# A nanobody meets a carrier domain, mutant by mutant

The starting design is a nanobody that rests CDR2, CDR3 and a little of its framework against the helices and loops of a carrier domain-containing protein from Kitasatospora.

Target sequence: MTDQPAQTSPLHLRVAEMAVAASDGSLPLDGVVAGTATFADFGMSSLSFLRLIDSLENEFGIYVDLEEAAGTLTTVDGLLRYMDGQGIDVHAG

Starting nanobody: QVQLVETGGGLVQPGGSLRLSCTASGFTFRPNLITWYRQAPGKQRELVAVINVLIGDANYTDSVRGRFTISRDNTKNMVYLQMNSLKPEDTAVYYCNVGTRRSWGQGTQVTVSS

Modelled complex:
């Protein structure tokens, strides 16, 4: 593991891995980590997306209002910003 | 506030069919996801089916795939769950919802029994 500063934090990688797992491995991890396209652009189904949201709610104890937030929760960075606004320390290791 | 009303439940024999309906009042013009959940006695509520109305994506949990079909009638602002080949395991209260997943309706009881 390198010490080189990168945009990828441990939590960023964790959430990316959760997204890939929710899709049964169909999402490309490298693309999801880099945020080069949205989850939907990578082919994530609505069912897999709901599984990801459920997993985040369970692991971090948050509530996600998909009616208000769905347009902003399209990448790992979007999810982290949402989680930060809910009081999750997205910068801690 | 969105109010959700589920109808169409009832008592049916194994192998039978039911069509559930979902109507919403106060619904915005922007719902992306419409879902059906069910809750059997003593169990947690579980996702059954989802339709993304913008892209037409419909997905189902494994236990109902091939037997249940989610659909939407855009002209009447209604969503349906067609349930065929019903099994006793399908006995539950069925709920529809949108992306909030917070304001649940009363649900509609489906009972599959001889």
């Amino acid at each position: 593991m390198t010490d080189q500063p990168a945009q990828t934090s441990p939590l960023h990688l964790r959430v990316a891995e959760m997204a890939v797992a929710a899709s049964d491995g169909s999402l490309p991890l490298d693309g999801v980590v880099a945020g080069t396209a949205t989850f939907a652009d990578f082919g994530m189904s609505s069912l897999s997306f709901l599984r990801l949201i459920d997993s985040l709610e369970n692991e971090f104890g948050i509530y996600v209002d998909l009616e208000e937030a769905a347009g902003t929760l399209t990448t790992v960075d979007g999810l982290l910003r949402y989680m930060d606004g809910q009081g999750i320390d997205v910068h801690a290791g | 506030q969105v109010q959700l009303v589920e109808t169409g439940g009832g008592l049916v024999q194994p192998g039978g069919s039911l069509r559930l309906s979902c109507t919403a009042s106060g619904f915005t013009f922007r719902p992306n996801l419409i879902t059906w959940y069910r809750q059997a006695p003593g169990k947690q509520r579980e996702l059954v089916a989802v339709i993304n109305v913008l892209i037409g994506d419909a997905n189902y949990t494994d236990s109902v795939r091939g037997r249940f079909t989610i659909s939407r009638d855009n002209t009447k602002n209604m969503v349906y769950l067609q349930m065929n080949s019903l099994k006793p395991e399908d006995t539950a209260v069925y709920y529809c919802n949108v992306g909030t997943r917070r304001s649940w309706g009363q649900g509609t009881q489906v009972t599959v029994s001889s």

Residues are numbered sequentially along each chain, not by an antibody scheme. None of these nanobodies has been made or assayed, so every structure and outcome is a prediction.

Binder L47 and V50 cover a hydrophobic patch formed by target L47 and L50. Beside them, binder N52 and D57 hydrogen-bond to target S46. CDR3 follows the target from Y63 to E67, with binder G99 pairing backbones with target L66 and binder R101 forming a salt bridge to target E57. Each mutant is compared with the parent sequence, meaning the best design so far.

## The polar contacts of CDR2 and CDR3

Q: What does N32R/R102S do?

A: It is expected to hurt binding. In the parent sequence, binder N32 only grazes target A70, while binder R102 lies against target Y63. Serine probably cannot cover that aromatic ring as arginine does, but the extra bulk in CDR1 could also be responsible. The mutant has no reliable pose to inspect.

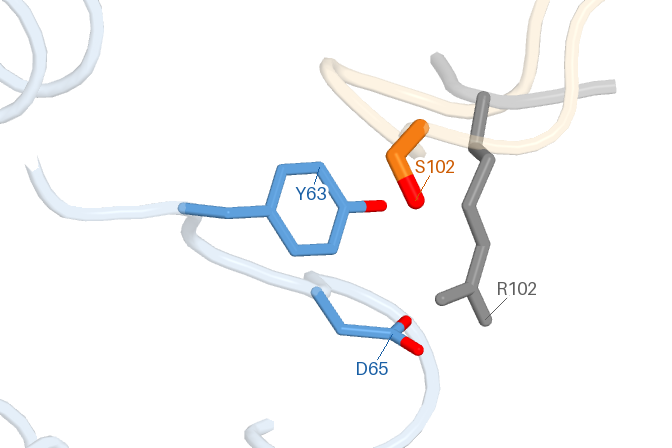
R102S is shown with target Y63 and D65, the old side chain in gray, the new one in orange and the target residues in blue. Each close-up shows one of several predicted models, with close polar atoms joined by dashes; the text counts only contacts that most of the models share.

Q: How does T28S/D57N fare?

A: It ranks worse. Binder T28 has no lasting contact, whereas D57 hydrogen-bonds to the backbone and side chain of target S46. Asparagine keeps the shape but loses the charge and replaces an acceptor oxygen with a donor group. That may explain why the mutant cannot be placed with confidence.

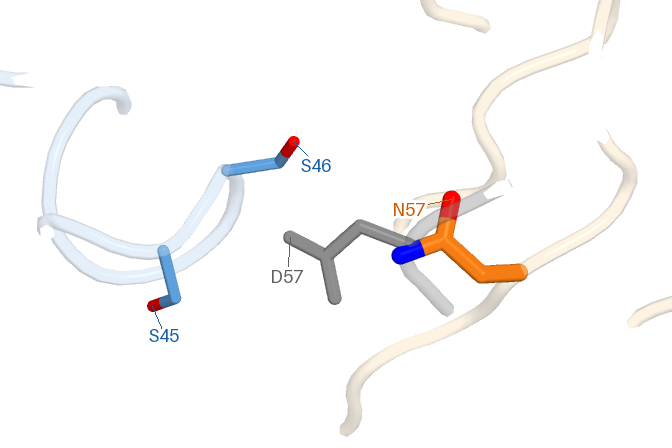
D57N is shown beside target S45 and S46.

Q: What about N59I/T100D?

A: It is predicted to bind more weakly, with an uncertain pose. Binder N59 originally touches target L47, and binder T100 rests on target E67 while its backbone bonds to target Y63. Aspartate may be repelled by target D65 and E67, though its effect cannot be separated from that of the branched isoleucine.

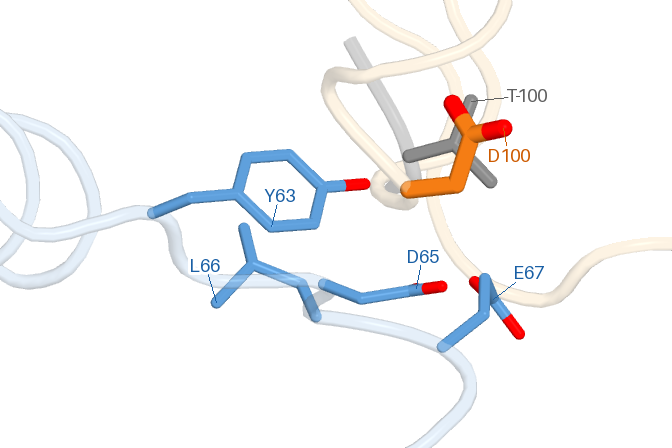
T100D appears with target Y63, D65, L66 and E67.

Q: How do the aromatic rings of N52Y/N59F affect CDR2?

A: They are predicted to impair binding. The original asparagines bond to target S46 and touch target L47, respectively. No dependable pose emerges with the rings, which may be too large for this polar corner.

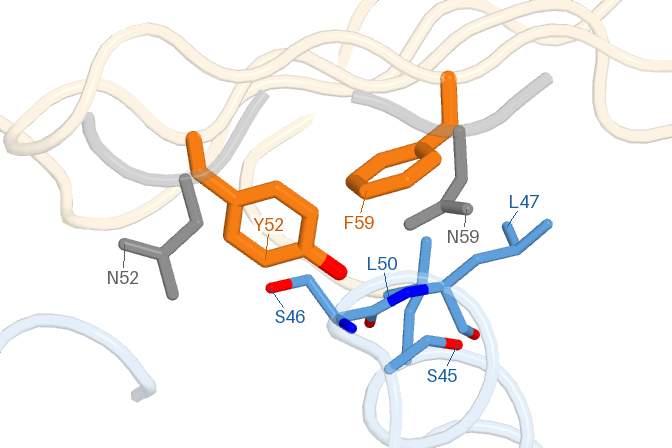
N52Y/N59F is shown against target S45, S46, L47 and L50.

## CDR1 and the base of CDR3

Q: What happens with L33S alone?

A: It ranks worse. This CDR1 leucine only brushes target S46, L50 and L66, yet serine leaves the binding mode unresolved. Even loose hydrophobic cover may matter here, or leucine may help shape its own loop.

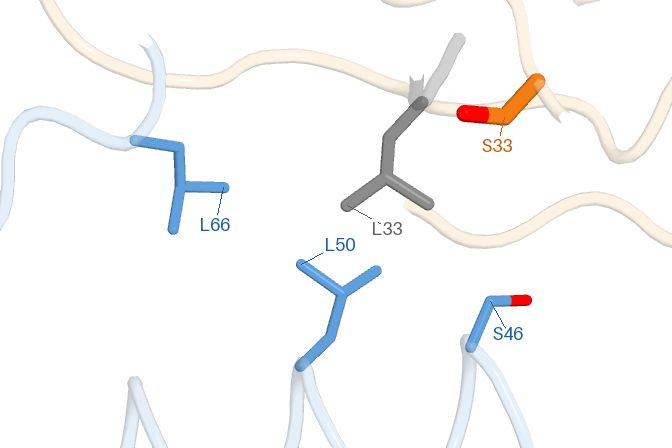
L33S is shown with target S46, L50 and L66.

Q: And V53S/V98S?

A: This mutant is predicted to bind more tightly and becomes the parent sequence. Binder position 53 has no steady contact either way. Position 98 goes from skimming target E67 to a backbone-to-backbone hydrogen bond with it. Binder L33 and L54 settle onto target A70, and binder N59 bonds to the backbone of target S46.

In exchange, binder T100 loses its contacts with target Y63 and E67, and binder R101 its bond to target V64. The nanobody seems to reseat itself, and neither serine can be credited alone.

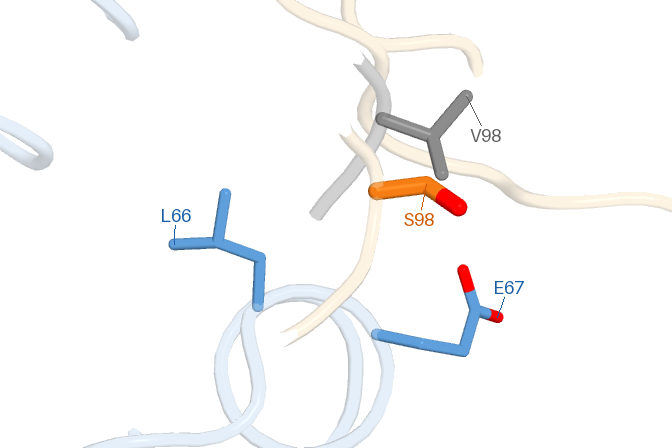
V98S is shown next to target L66 and E67.

Q: What is the effect of L33A?

A: It is expected to hurt badly. Binder L33 now sits on target A70, and trimming it to a methyl group leaves no convincing complex. Since alanine and serine both fare poorly, leucine's nonpolar reach probably matters.

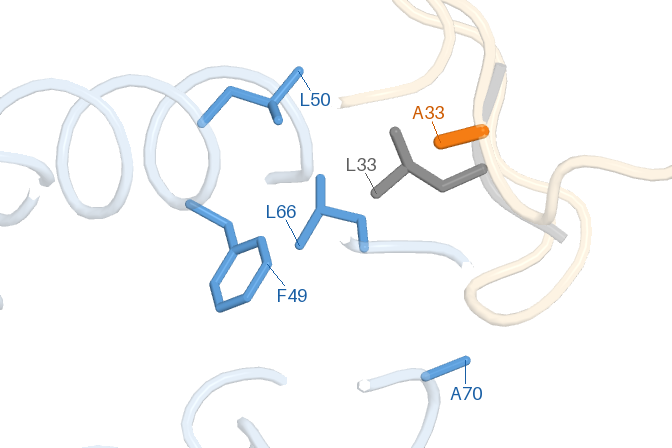
L33A appears with target F49, L50, L66 and A70.

Q: Where does S98Y/R101V rank?

A: It ranks far worse, without a trustworthy pose. In the parent sequence, binder S98 pairs backbones with target E67, while binder R101 forms a salt bridge to target E57 and leans on target L66. Valine cannot keep that bridge, and tyrosine may crowd the backbone pairing.

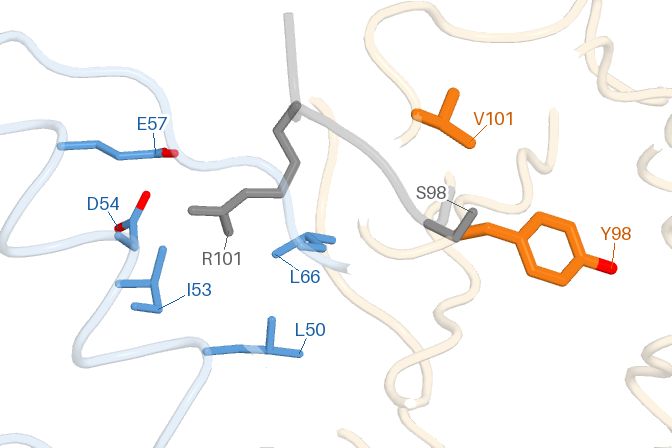
S98Y/R101V is laid onto the earlier design's pose, with target L50, I53, D54, E57 and L66.

Q: What does T35V do in CDR1?

A: It is predicted to improve binding and is carried forward. Both side chains press against target L50. Valine has nearly threonine's shape, with a methyl in place of the hydroxyl, so the likely gain is a better chemical match to that leucine.

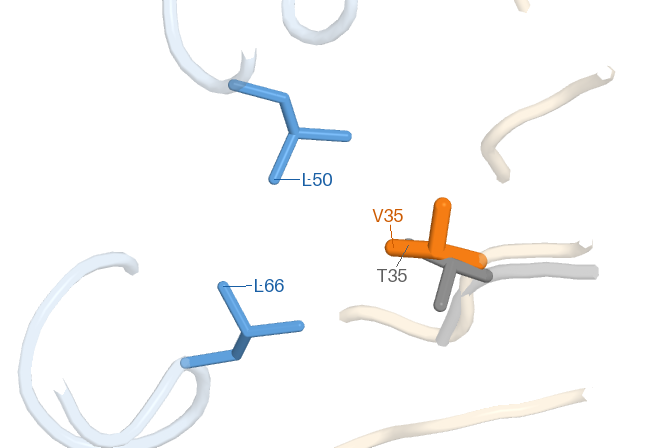
T35V is shown beside target L50 and L66.

## Around target S46 and D65

Q: How does D57S/S98V compare?

A: It is predicted to bind much more weakly, and its placement is unclear. Serine is short and neutral, probably a poor substitute for binder D57 in bonding to target S46. Binder S98 now only skims target D65, L66 and E67, but restoring valine could still disturb the loop.

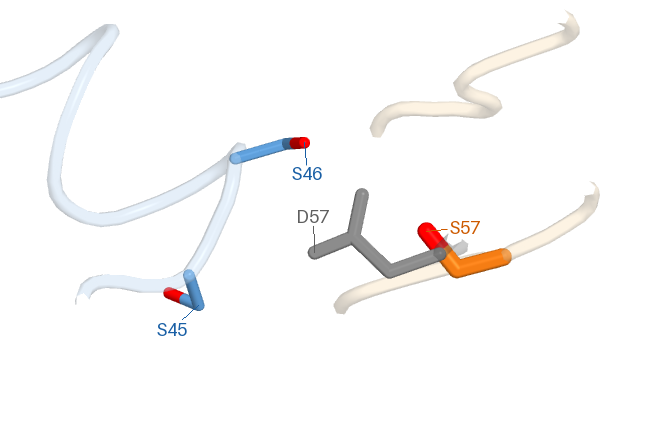
D57S is shown with target S45 and S46.

Q: What follows from N52H/T100Y?

A: It is expected to hurt considerably. Binder N52 bonds to target S46, and binder T100 now lies against target D65. Both compact residues become rings, so crowding is plausible, though there is no reliable pose to confirm it.

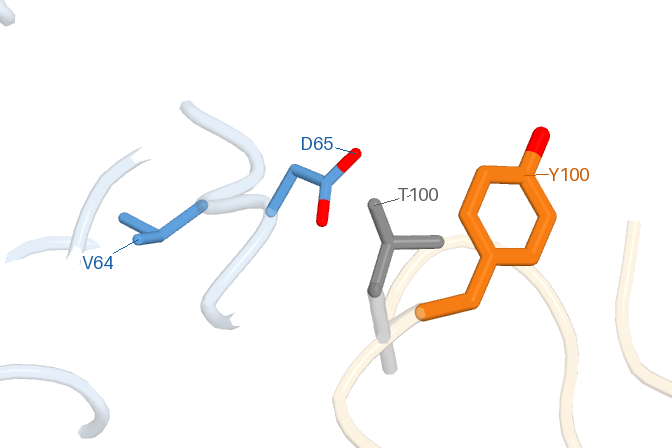
T100Y appears beside target V64 and D65.

Q: What about A58T/T100S?

A: It ranks worse. Binder position 58 makes no steady contact before or after, while serine at 100 loosens the contact with target D65. Binder N97 gains packing against target L66, but binder N59 loses its bonds to the backbone of target S46 and L47. The larger neighbour at 58 may nudge N59 out of place.

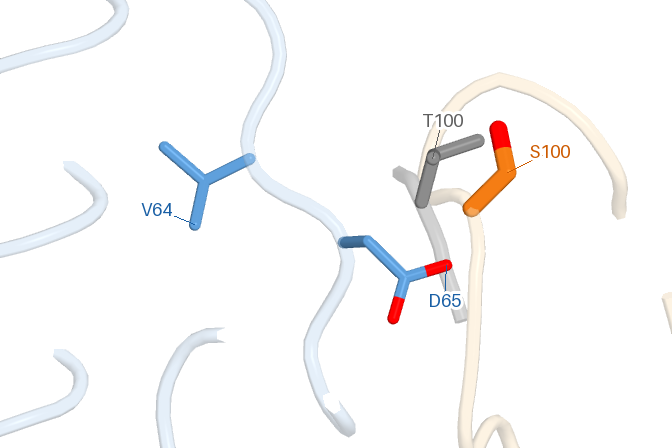
T100S is shown with target V64 and D65.

Q: How does N32T/N59R fare?

A: It is predicted to impair binding severely, leaving no settled pose. In the parent sequence, binder N32 holds target E67 through backbone and side-chain hydrogen bonds, and binder N59 bonds to the backbone of target S46 and L47. Threonine may be too short for the first role, and arginine too long for the second.

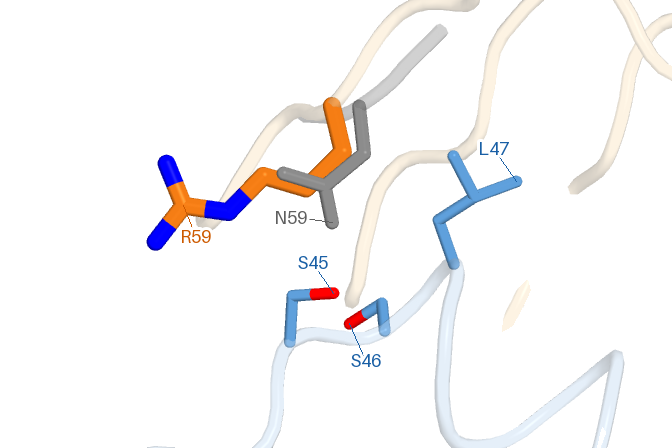
N59R is shown near target S45, S46 and L47.

Q: What does A58S do by itself?

A: It ranks about the same, and the parent sequence keeps alanine. Neither residue makes lasting contact with the target, which fits the neutral result.

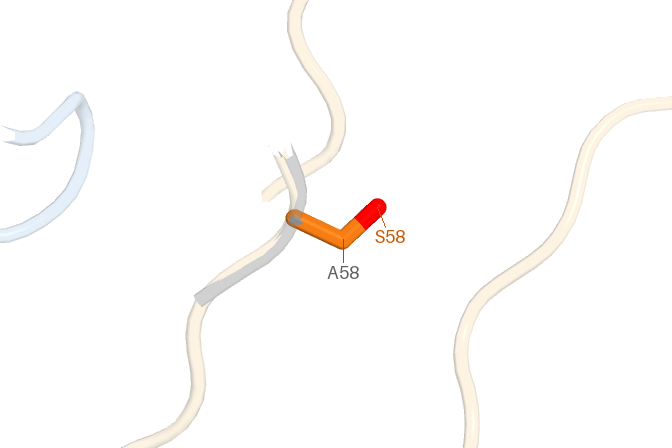
A58S is shown with no target residue close enough to draw.

Q: And D57N/S98V?

A: It ranks far worse and cannot be docked convincingly. The mutant again removes the binder carboxylate that bonds to target S46, while returning valine beside target D65, L66 and E67. Every mutant lacking D57 has lost ground, suggesting that its charge matters, although each carries another mutation.

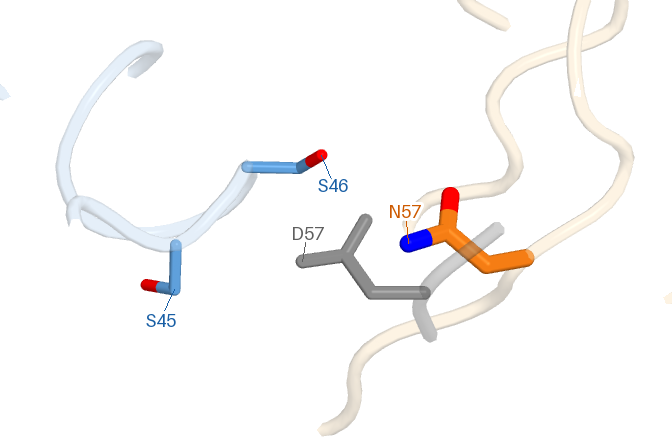
D57N appears with target S45 and S46.

## The surface from target L47 to A70

Q: What comes of V50Y/L54F?

A: It is predicted to bind far more weakly. Binder V50 nestles among target S46, L47 and L50, while binder L54 touches target A70. Tyrosine may overfill the central site, but with no dependable pose, this mutant alone cannot assign blame.

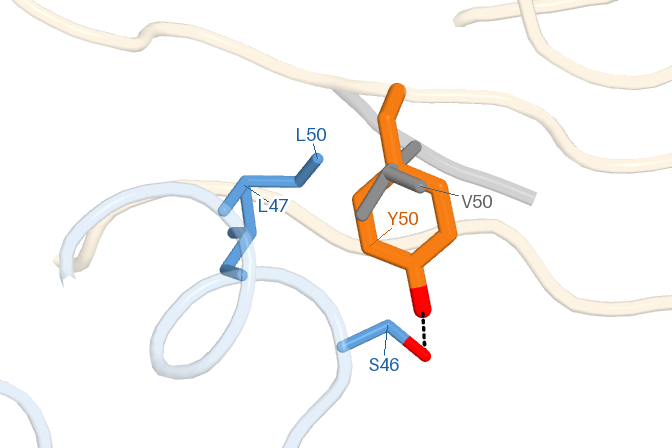
V50Y is shown against target S46, L47 and L50.

Q: What does L33N/N59V do?

A: It is expected to hurt greatly, and the pose becomes uncertain. A polar amide replaces the leucine covering target L66 and A70, while valine cannot reproduce asparagine's bonds to the backbone of target S46 and L47. Both sites appear to receive mismatched chemistry.

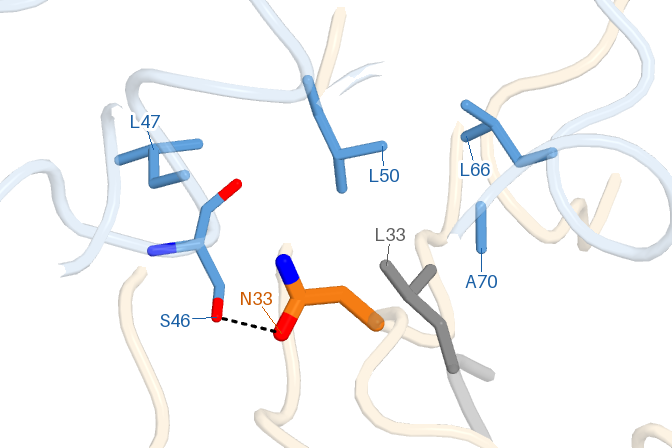
L33N appears with target S46, L47, L50, L66 and A70.

Q: How does I34V/L54F compare?

A: It is expected to help and becomes the parent sequence. Binder position 34 has no steady target contact in either form. At 54, phenylalanine extends leucine's contact with target A70 to target E67 and G71. The tiny alanine and glycine plausibly leave a flat helix surface for the ring.

Binder L33 gains a backbone bond to target E67 and binder N52 packs against target S46, while binder R101 loses a salt bridge to target D54. I34V may contribute indirectly. The result also points to V50Y as the likelier problem in V50Y/L54F.

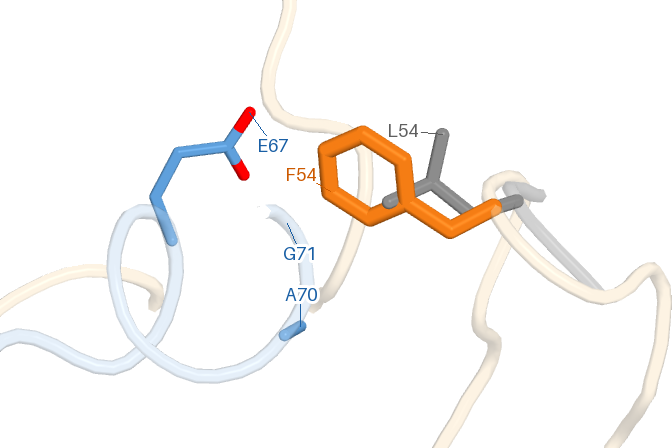
L54F is shown with target E67, A70 and G71.

Q: What happens with V35T/N52L?

A: It ranks far worse. Threonine at binder position 35 only brushes target L50. Leucine at 52 touches target S46 and F49 and bonds to S46 through its backbone, but lacks asparagine's side-chain bond. Binder N32 and L33 lose their hydrogen bonds to target E67, although binder R101 gains one to the backbone of target V64. Together, the mutations appear to unseat CDR1.

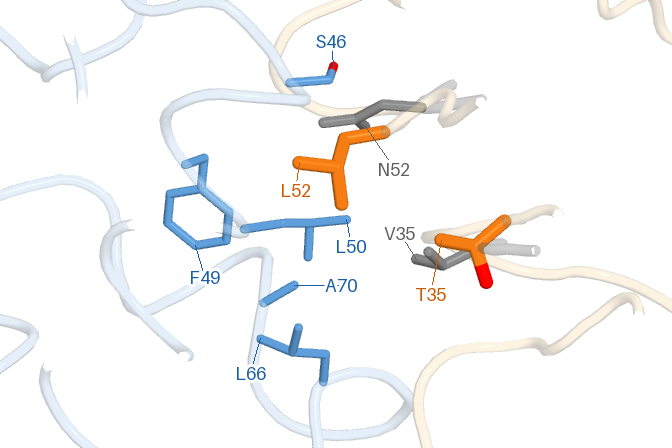
V35T/N52L appears with target S46, F49, L50, L66 and A70.

## The whole interface

The best design carries I34V/T35V/V53S/L54F/V98S. It ranks far better than the start, and its interface is predicted with confidence.

Final sequence: QVQLVETGGGLVQPGGSLRLSCTASGFTFRPNLVVWYRQAPGKQRELVAVINSFIGDANYTDSVRGRFTISRDNTKNMVYLQMNSLKPEDTAVYYCNSGTRRSWGQGTQVTVSS

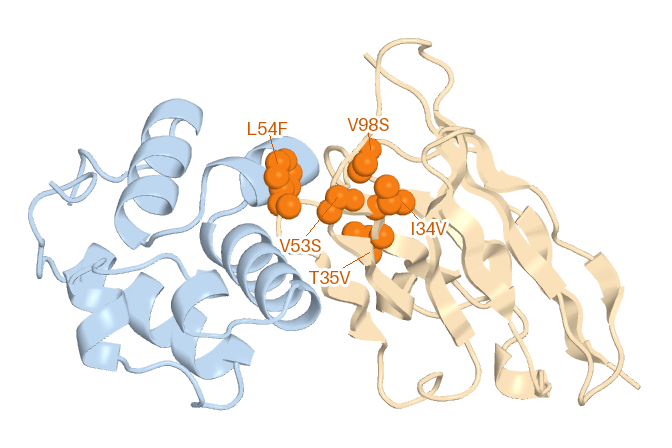
The final complex shows the target in pale blue and the binder in pale orange, with side chains that differ from the start as orange spheres.

The predictions favor an aliphatic centre, with binder L33, V35, L47 and V50 covering target L47, L50, L66 and A70. Single mutations give the clearest lessons: keep leucine's bulk at 33, and prefer valine to threonine at 35. An aromatic ring at binder 54 appears to suit target A70 and G71.

Around that centre, they favor compact polar residues. Binder N52, D57 and N59 bond to the target around S46, and binder N32 to target E67. Small residues at binder 98 and 99 pair backbones with target E67 and L66. Binder T100 rests on target V64 and D65, and the arginines at 101 and 102 reach target E57 and Y63.

The predictions argue against shrinking binder L33. With less certainty, because those mutations come in pairs, they also discourage removing the charges of binder D57 and R101, replacing the asparagines at 32, 52 and 59, adding an acid at 100, or putting rings at 50, 98 and 100.